# Antibody Fv design against a nuclear transport factor 2 family protein

The target, a nuclear transport factor 2 family protein: MSDKDEISKVIQTYIDGMNFSSAEKTKEAFHPNASVVGYLHGDFLEMTLADFSGFVLSQQPSPHESSNDVTYEVIDIAIEGQTAHVKVKDVYLGITFIDTLSLIKVNDQWKIYNKLFHVQEK

The starting Fv, with heavy (H:) and light (L:) chains each numbered sequentially: VH: QVQLVQSGAEVKKPGASVKVSCKASGYLSHLVTIHWVRQAPGQGLEWMGYIDMLFDRTKYNEKFRGKATMTSDTSASTAYMELSSLRSDDTAVYYCARAAYSDSFTYYWGQGTTVTVSS VL: DIVMTQSPSTLSASVGDRVTITCKASQDLSDKLAWYQQKPGKAPKLLISDADSLESGVPSRFSGSGSGTEFTLTISSLQPDDFATYFCQQQRSFLMTFGQGTKLEIK

The two are predicted to dock like this:
């Protein structure tokens, strides 16, 4: 399996975490020391993986259960050795996020190490 | 940690309405789901519903549908619960609560708001 | 839906007594059960999570045990500060579900 195919699976796992409100899938997609950073309502947020996975779990019923599946589009993907970036546009419970994801290959596994998010205005 | 501070006690006559506020402060206060719980005098804890402040999604215990209305002001990290057409049996302490972020559900609680409905 | 049943509803005891409160769930919770203490006019305070994990600042005379559908809160030697109402709460689902409460009164 190519690095691009593996990274695409990590992105799908990340999206599935939100779609099924699964802390387990979220933790699977992210490096344990990952951060999730962005602005929400003008406030600067800096979340650990524990914070983000807990936030995802707290979304009940899940997007899938609500018949409002998370949708996404990969805008850009670039791979440089054991590092990568992916730009993703996703719609999560009616909010459109533009994510800049940094990925790292550790122990032969690709993981998201940083998510920078922007909330797209409607 | 997140703190939940509720509005003060209210005394109302039957037929009036009351709006209780719950302000979340601290880390990630804009992202919380706020539960509302009722406790009538001498009684147990009764879940009323919740509101997700970021996505503005609500779920009501069917017992309170039509009686309670939950809203939020996400930029102020504040949830509201309004009770309409008050009766004497609406006399209770009303708590807000939020789940701790973990793989199991424990809760941080507000101090409670006493609503007294008397003629 | 998960139904929580506590026993007893009221328990009279003296300072120094060992007391036990039980909570039965309608479904297997594994170890996902919390215990709360509530004093009059105050919000519930978390004592124990995950059946047996004592919260920081809670006296060691409090302990929890059990798994599956049956759980126990034990106070090994009652102190005056322990006379309160105790609730169990399931931690498996997002909907808040409580036992009816056990009022612990001074004899």
């Amino acid at each position: 399996m190519s690095d691009k195919d593996e990274i695409s699976k990590v992105i799908q796992t990340y999206i599935d975490g939100m779609n099924f409100s699964s802390a387990e899938k979220t933790k699977e997609a992210f490096h344990p020391n990952a951060s999730v950073v962005g602005y929400l309502h003008g406030d600067f947020l800096e979340m650990t993986l524990a914070d983000f996975s807990g936030f995802v779990l707290s979304q009940q019923p899940s997007p899938h259960e609500s018949s409002n599946d998370v949708t996404y589009e990969v805008i850009d993907i670039a791979i440089e050795g054991q590092t990568a970036h992916v730009k993703v546009k996703d719609v999560y419970l009616g909010i459109t996020f533009i994510d800049t994801l940094s990925l790292i290959k550790v122990n032969d596994q690709w993981k998201i190490y940083n998510k920078l998010f922007h909330v797209q205005e409607k | 940690q997140v703190q939940l501070v509720q509005s003060g006690a209210e005394v109302k006559k039957p037929g009036a309405s009351v709006k209780v506020s719950c302000k979340a402060s601290g880390y990630l206060s804009h992202l919380v789901t706020i539960h509302w719980v009722r406790q009538a005098p001498g009684q147990g804890l009764e879940w009323m519903g919740y509101i997700d402040m970021l996505f503005d999604r609500t779920k009501y215990n069917e017992k309170f549908r039509g009686k309670a209305t939950m809203t939020s002001d996400t930029s102020a990290s504040t949830a509201y619960m309004e009770l309409s057409s008050l009766r004497s049996d609406d006399t209770a302490v009303y708590y807000c609560a939020r789940a701790a972020y973990s793989d199991s559900f424990t809760y941080y609680w507000g101090q409670g708001t006493t609503v007294t409905v008397s003629s | 839906d998960i139904v929580m049943t506590q026993s007893p509803s009221t328990l009279s005891a003296s300072v120094g007594d060992r007391v036990t409160i039980t909570c039965k769930a309608s479904q297997d919770l594994s170890d996902k059960l919390a215990w709360y203490q509530q004093k009059p006019g105050k919000a519930p305070k978390l004592l124990i999570s995950d059946a047996d994990s004592l919260e920081s600042g809670v006296p060691s005379r409090f302990s929890g045990s059990g798994s599956g559908t049956e759980f126990t809160l034990t106070i090994s030697s009652l102190q005056p500060d322990d006379f309160a109402t105790y609730f169990c709460q399931q931690q498996r689902s997002f909907l808040m579900t409580f036992g009816q409460g056990t009022k612990l009164e001074i004899k």

All structures and binding outcomes described here are computed predictions, not measurements.

## Variant 1: L to F at position H:54

The starting Fv is the first template, meaning the best design so far. Its H:L54, replaced here by phenylalanine, rests against L40, F55 and I95 (residues without a prefix are the target's). The modelled interaction is essentially unchanged, and the template keeps leucine. The ring retains these contacts and also reaches F97, suggesting a hydrophobic patch with room to spare.

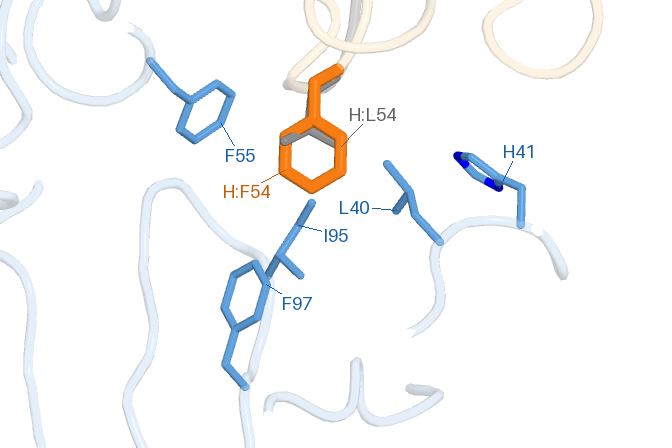
L to F at position H:54, with the old side chain gray, the new one orange, and target residues L40, F55, I95 and F97 blue. These views use one predicted model apiece and draw its polar contacts as dashes; only those that persist from model to model count as bonds in the text.

## Variant 2: D to Y at position H:103

H:D103, in the third heavy-chain loop, only grazes L57. Its replacement by tyrosine is computed to be unfavorable. The ring lies against K27, while H:Y101 loses contact with D51. An acid probably suits the neighborhood of this lysine better than a bulky aromatic does.

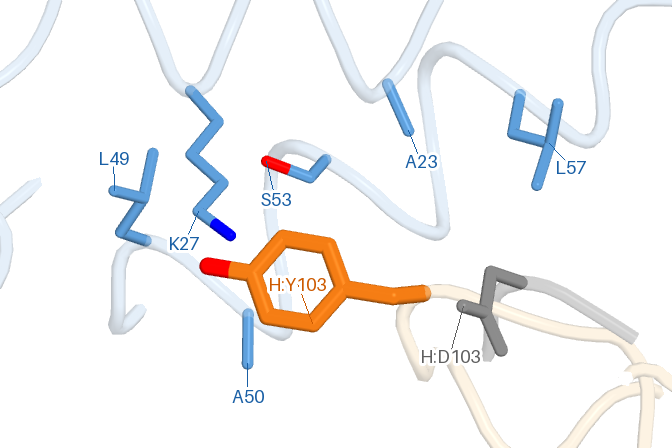
D to Y at position H:103, with target K27, A50 and L57.

## Variant 3: D to H at position H:52

Histidine replaces H:D52, a residue of the second heavy-chain loop that brushes Q59. The modelled interaction gets much weaker. Histidine forms a hydrogen bond to Q59, but H:L31 separates from L40 and M47, and H:L54 from F55. Accommodating the larger side chain seems to cost more in hydrophobic packing than the new bond returns.

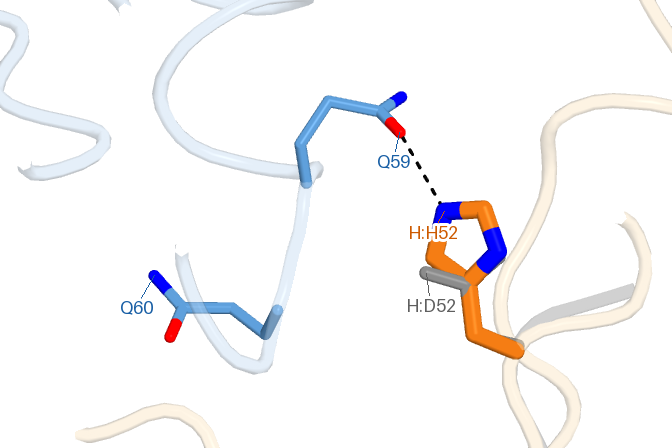
D to H at position H:52, with the old binder overlaid on the new pose beside target Q59 and Q60.

## Variant 4: F to M at position H:55

H:F55 nestles among the target's F55, Q59, Y92, L93 and I95. Methionine in its place is predicted to be very harmful. It holds only L93, and the losses spread: H:L54 leaves I95, and hydrogen bonds from H:Y27 to D51 and from H:R57 to the P61 backbone disappear. H:D103 also approaches the like-charged E24. The rigid ring likely steadies the whole interface.

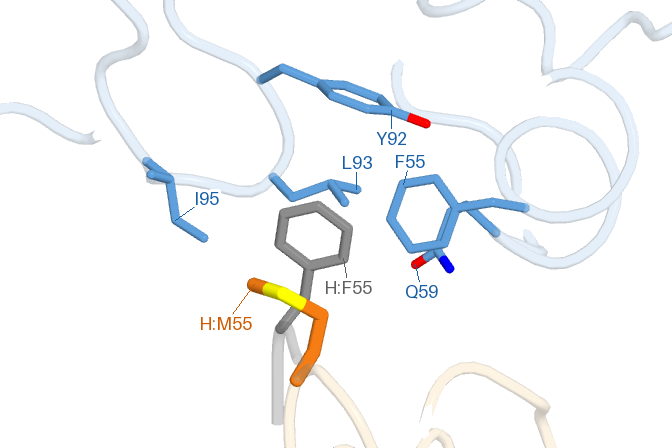
F to M at position H:55, amid target F55, Q59, Y92, L93 and I95.

## Variant 5: D to L at position H:52

H:D52, with its marginal contact to Q59, now becomes leucine. This variant is far inferior to the template by the score. No reliable bound arrangement emerges, so contacts cannot explain the result. Taken with histidine, it hints that aspartate's small size or charge supports this loop.

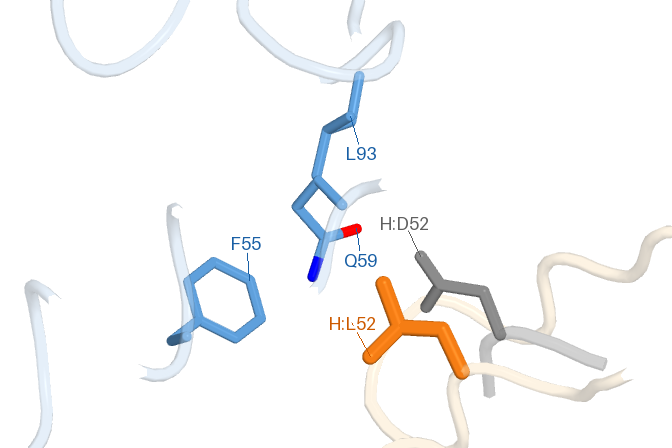
D to L at position H:52, with target F55, Q59 and L93.

## Variant 6: Y to F at position H:27 and L to Y at position H:31

Both replacements fall in the first heavy-chain loop. H:Y27 lies against D51 and hydrogen-bonds to it and to the E46 backbone, while H:L31 contacts L40, L45, M47 and F55. Introducing phenylalanine and tyrosine, respectively, is computed to be strongly unfavorable.

H:F27 stays against D51 without the hydrogen bonds. H:Y31 trades M47 for H41 and bonds to the L40 backbone. Elsewhere, H:L28 loses D51 and H:T74 loses H41. The missing hydroxyl, crowding at H:31, or both could be responsible.

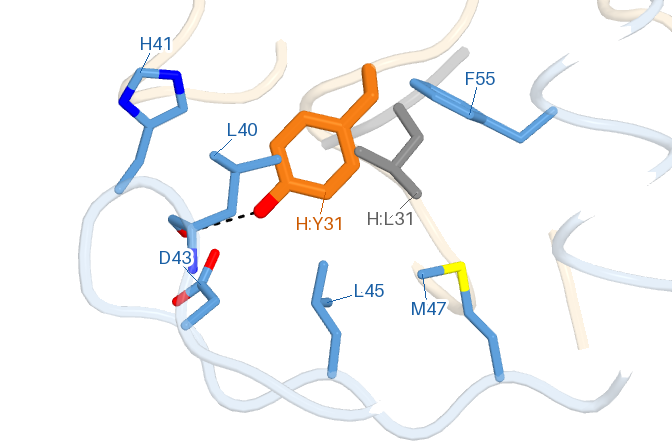
L to Y at position H:31, among target L40, H41, L45, M47 and F55.

## Variant 7: S to V at position H:102

Valine replaces H:S102, which scarcely reaches L57. The change is predicted to be harmless, with no advantage, and is not kept. Valine makes equally little contact, as expected of a peripheral position. Meanwhile, H:H30 gains L40 and H:Y101 loses D51.

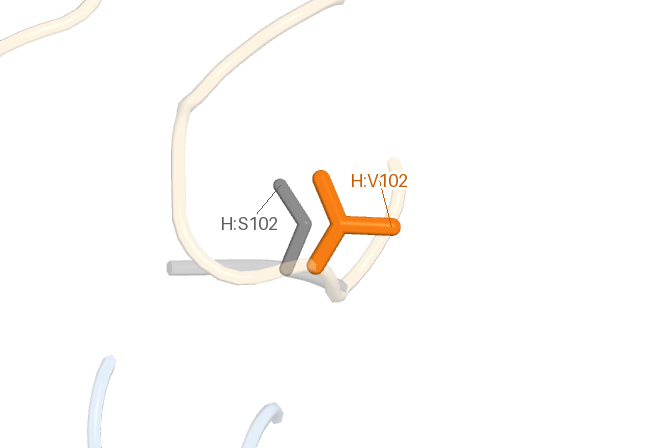
S to V at position H:102, with no target residue near enough to draw.

## Variant 8: F to V at position H:55

Valine takes the place of the ring that touches F55, Q59, Y92, L93 and I95. The modelled interaction gets weaker. Of those partners, only L93 remains. H:L31 loses M47, H:L54 loses I95, and H:R57 shifts a hydrogen bond from the backbone of P61 to that of Q60. Hydrophobicity alone appears insufficient without the ring's shape and reach.

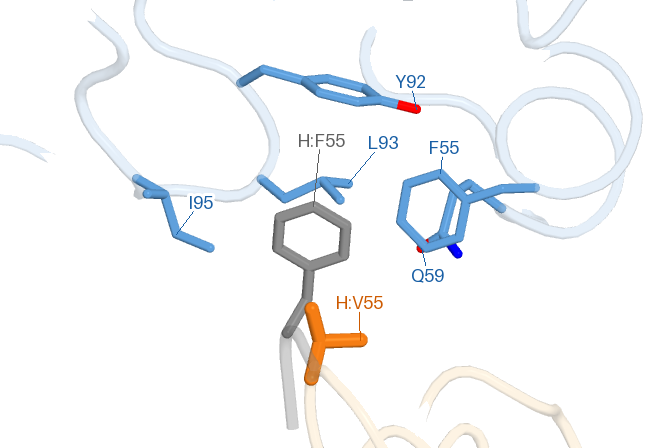
F to V at position H:55, with target F55, Y92, L93 and I95.

## Variant 9: L to Y at position H:54

H:L54, in contact with L40, F55 and I95, becomes tyrosine. By the score, the result is inferior to the template. Tyrosine keeps L40 and F55 and adds a backbone hydrogen bond with H41, but gives up I95. H:R57 bonds to the Q60 backbone instead of S66, and H:Y101 and H:F105 gain S58. Since phenylalanine is tolerated here, the polar hydroxyl is the likely misfit.

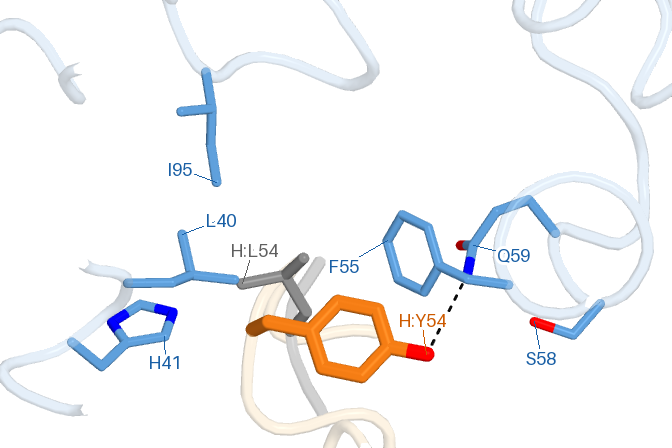
L to Y at position H:54, near target L40, H41, F55 and I95.

## Variant 10: Y to W at position H:101

H:Y101 lies along the helical residues D51, G54 and F55. With tryptophan there, the modelled interaction stays about the same, so tyrosine remains. The larger ring touches the same residues, and its extra area apparently goes unused.

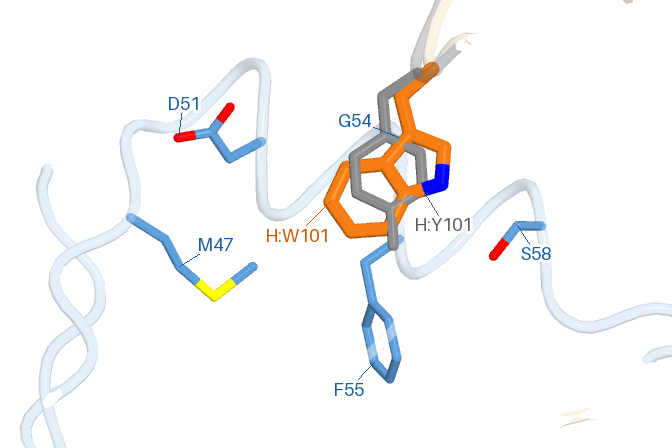
Y to W at position H:101, beside target D51, G54 and F55.

## Variant 11: Y to W at position H:27

Tryptophan replaces H:Y27, the hydrogen-bond partner of D51 and the E46 backbone. The replacement is computed to be neutral and is not adopted. Tryptophan leans on D51 without either bond, and H:L28 exchanges D51 for L45. Those bonds thus look dispensable, which casts suspicion on H:Y31 in variant 6 without proving it responsible.

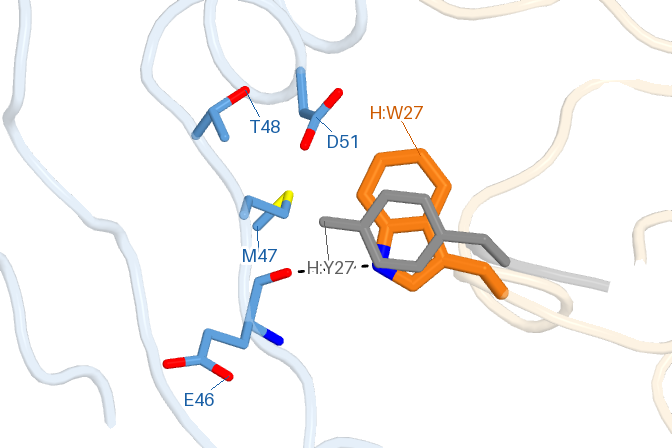
Y to W at position H:27, with target E46, M47, T48 and D51.

## Variant 12: F to T at position H:55 and F to L at position L:94

Threonine replaces H:F55, the partner of F55, Q59, Y92, L93 and I95, and leucine replaces L:F94, which touches S58 and Q60. Together they are predicted to be harmful.

H:T55 retains only L93, and L:L94 only S58. H:R57 gains a hydrogen bond to Q59 but loses S66 and L93, and H:T74 leaves H41. The pattern at H:55 echoes methionine and valine, though this variant alone cannot separate the two replacements.

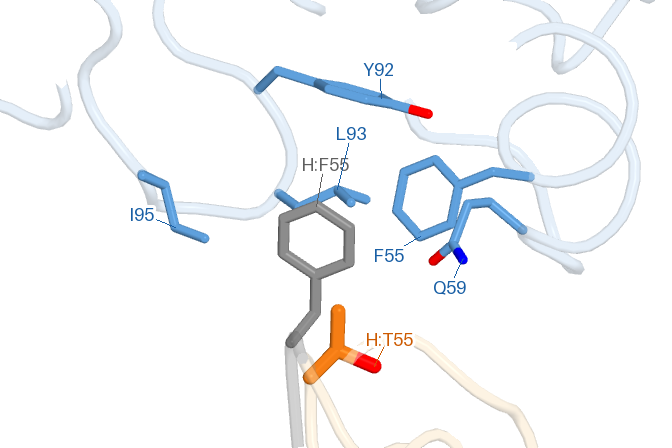
F to T at position H:55, amid target F55, Q59, Y92, L93 and I95.

## Variant 13: H to K at position H:30 and S to K at position L:93

H:H30 touches and hydrogen-bonds to D43, whereas L:S93 has no lasting target contact. Both become lysine. The modelled interaction gets stronger, and this variant becomes the template.

H:K30 forms a salt bridge with D43 and lies against both it and H41, while H:Y27 gains packing with E46. L:K93 still has no stable partner. The new charge pair is a plausible cause, since lysine is more dependably positive than histidine, but neither replacement is tested alone.

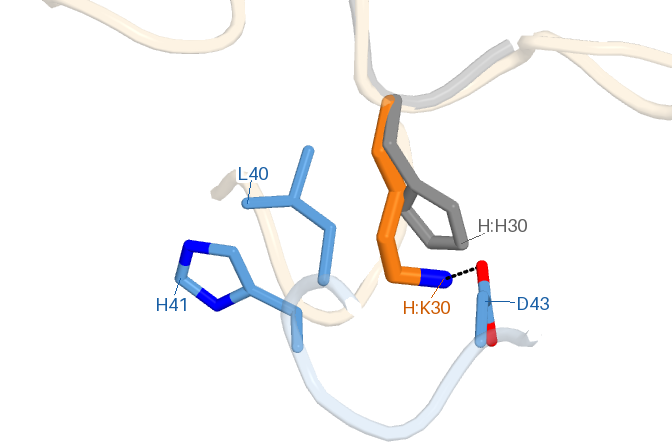
H to K at position H:30, with target L40, H41 and D43.

## Variant 14: K to H at position H:30 and F to Y at position H:55

H:K30, which touches H41 and pairs with D43, reverts to histidine. H:F55, surrounded by F55, Q59, Y92, L93 and I95, becomes tyrosine. The combination is computed to be highly unfavorable. The predicted pose is too uncertain for contacts to be read. Losing the salt bridge and burying a hydroxyl might each contribute.

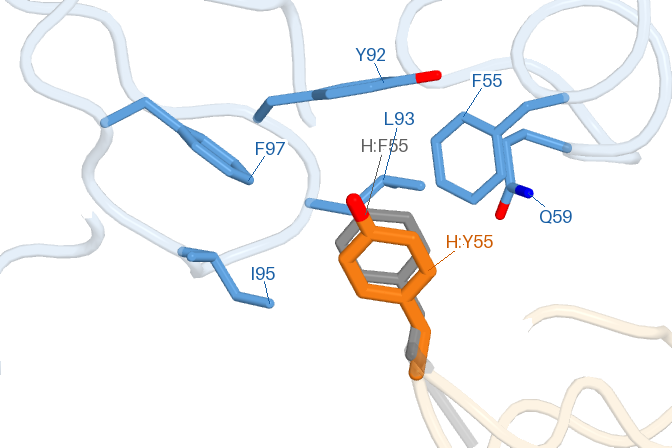
F to Y at position H:55, with target F55, Y92, L93, I95 and F97.

## Variant 15: F to L at position L:94

L:F94, which meets S58 and Q60 from the third light-chain loop, is the only residue replaced this time. The leucine variant is superior by the score and becomes the template, with both lysines carried along.

Leucine keeps Q60, H:F105 picks up S58, and H:Y27 loses its packing with E46. A smaller side chain may let the neighboring heavy-chain loop settle against the target. This points to H:T55 as the liability in variant 12, although the templates differ.

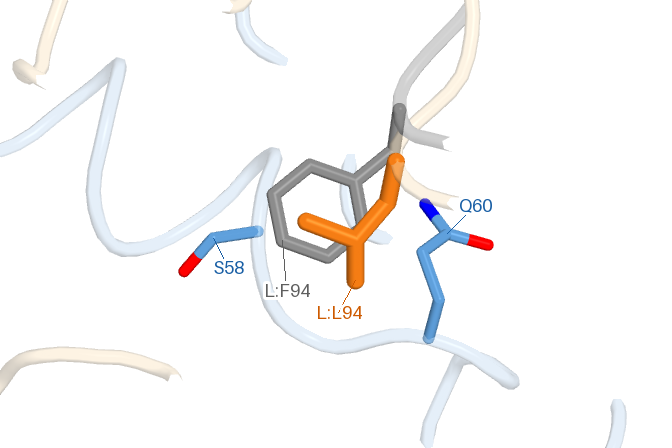
F to L at position L:94, beside target S58 and Q60.

## Variant 16: L to F at position H:54 and A to D at position H:99

Phenylalanine replaces H:L54, the neighbor of L40, F55 and I95, and aspartate replaces H:A99, which has no consistent target contact. The pair is predicted to be harmful. H:F54 again adds F97, while H:D99 merely skims S58. Because phenylalanine alone is neutral on the starting template, an unpaired charge at H:99 is the likelier cause.

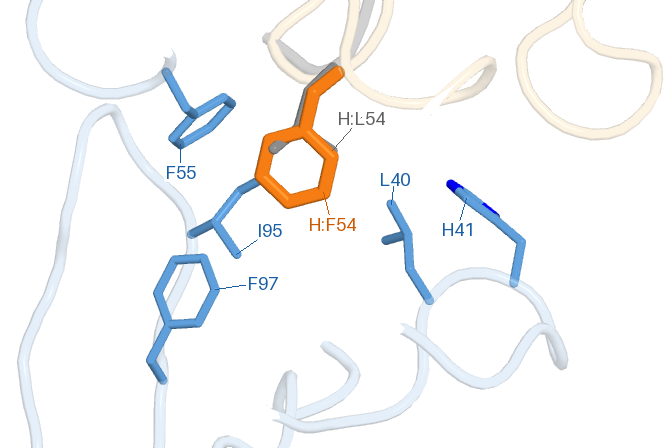
L to F at position H:54, with target L40, F55, I95 and F97.

## Variant 17: Y to I at position H:101

Isoleucine replaces H:Y101, which covers D51, G54 and F55. The variant is about level by the score, and the template stands. Isoleucine keeps D51 and G54 but not F55, and H:F105 loses S58. As with tryptophan, the position seems to accept different bulky, largely nonpolar shapes.

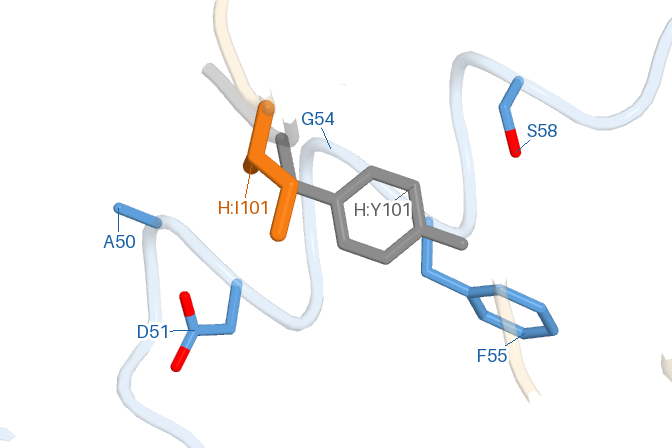
Y to I at position H:101, near target D51, G54, F55 and S58.

## The final design

Variant 15 is the best design overall: VH: QVQLVQSGAEVKKPGASVKVSCKASGYLSKLVTIHWVRQAPGQGLEWMGYIDMLFDRTKYNEKFRGKATMTSDTSASTAYMELSSLRSDDTAVYYCARAAYSDSFTYYWGQGTTVTVSS VL: DIVMTQSPSTLSASVGDRVTITCKASQDLSDKLAWYQQKPGKAPKLLISDADSLESGVPSRFSGSGSGTEFTLTISSLQPDDFATYFCQQQRKLLMTFGQGTKLEIK

It carries H to K at position H:30, S to K at position L:93 and F to L at position L:94, and is superior to the starting Fv by the score. Its confidently modelled interface also includes a salt bridge from H:D103 to K27 and a hydrogen bond from the framework residue H:S75 to H41.

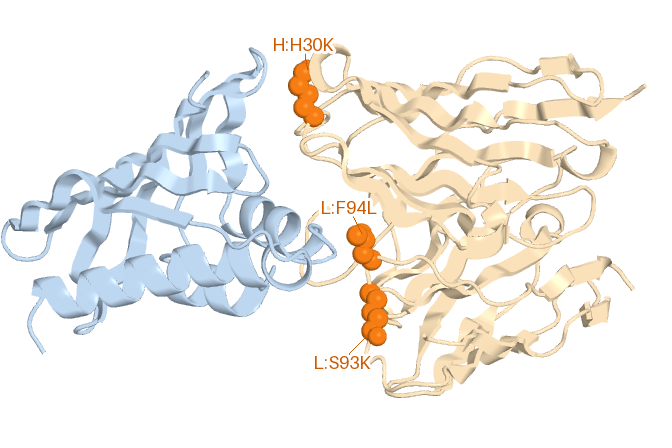
The final complex, with the target pale blue, the binder pale orange, and side chains that differ from the start as orange spheres.

## What this target wants from a binder

The predictions favor a hydrophobic center, with H:L31, H:L54 and H:F55 covering the target surface formed by L40, L45, M47, F55, Y92, L93 and I95. Phenylalanine is preferred at H:55, while H:54 takes leucine or phenylalanine.

Around that center, they favor complementary charges: lysine at H:30 facing D43 (introduced only together with L:K93) and aspartate at H:103 facing K27. Aspartate is preferred at H:52 despite little direct contact, and leucine over phenylalanine at L:94. H:27 accepts tyrosine or tryptophan, and H:101 either of these or isoleucine. H:Y50 and H:R57 supply hydrogen bonds to Q60, P61 and S66, but are never varied.

The predictions argue against removing the ring at H:55, placing histidine or leucine at H:52, and putting tyrosine at H:54 or H:103. Tyrosine at H:31 or H:55 and aspartate at H:99 are also suspect, though each appears only alongside another replacement.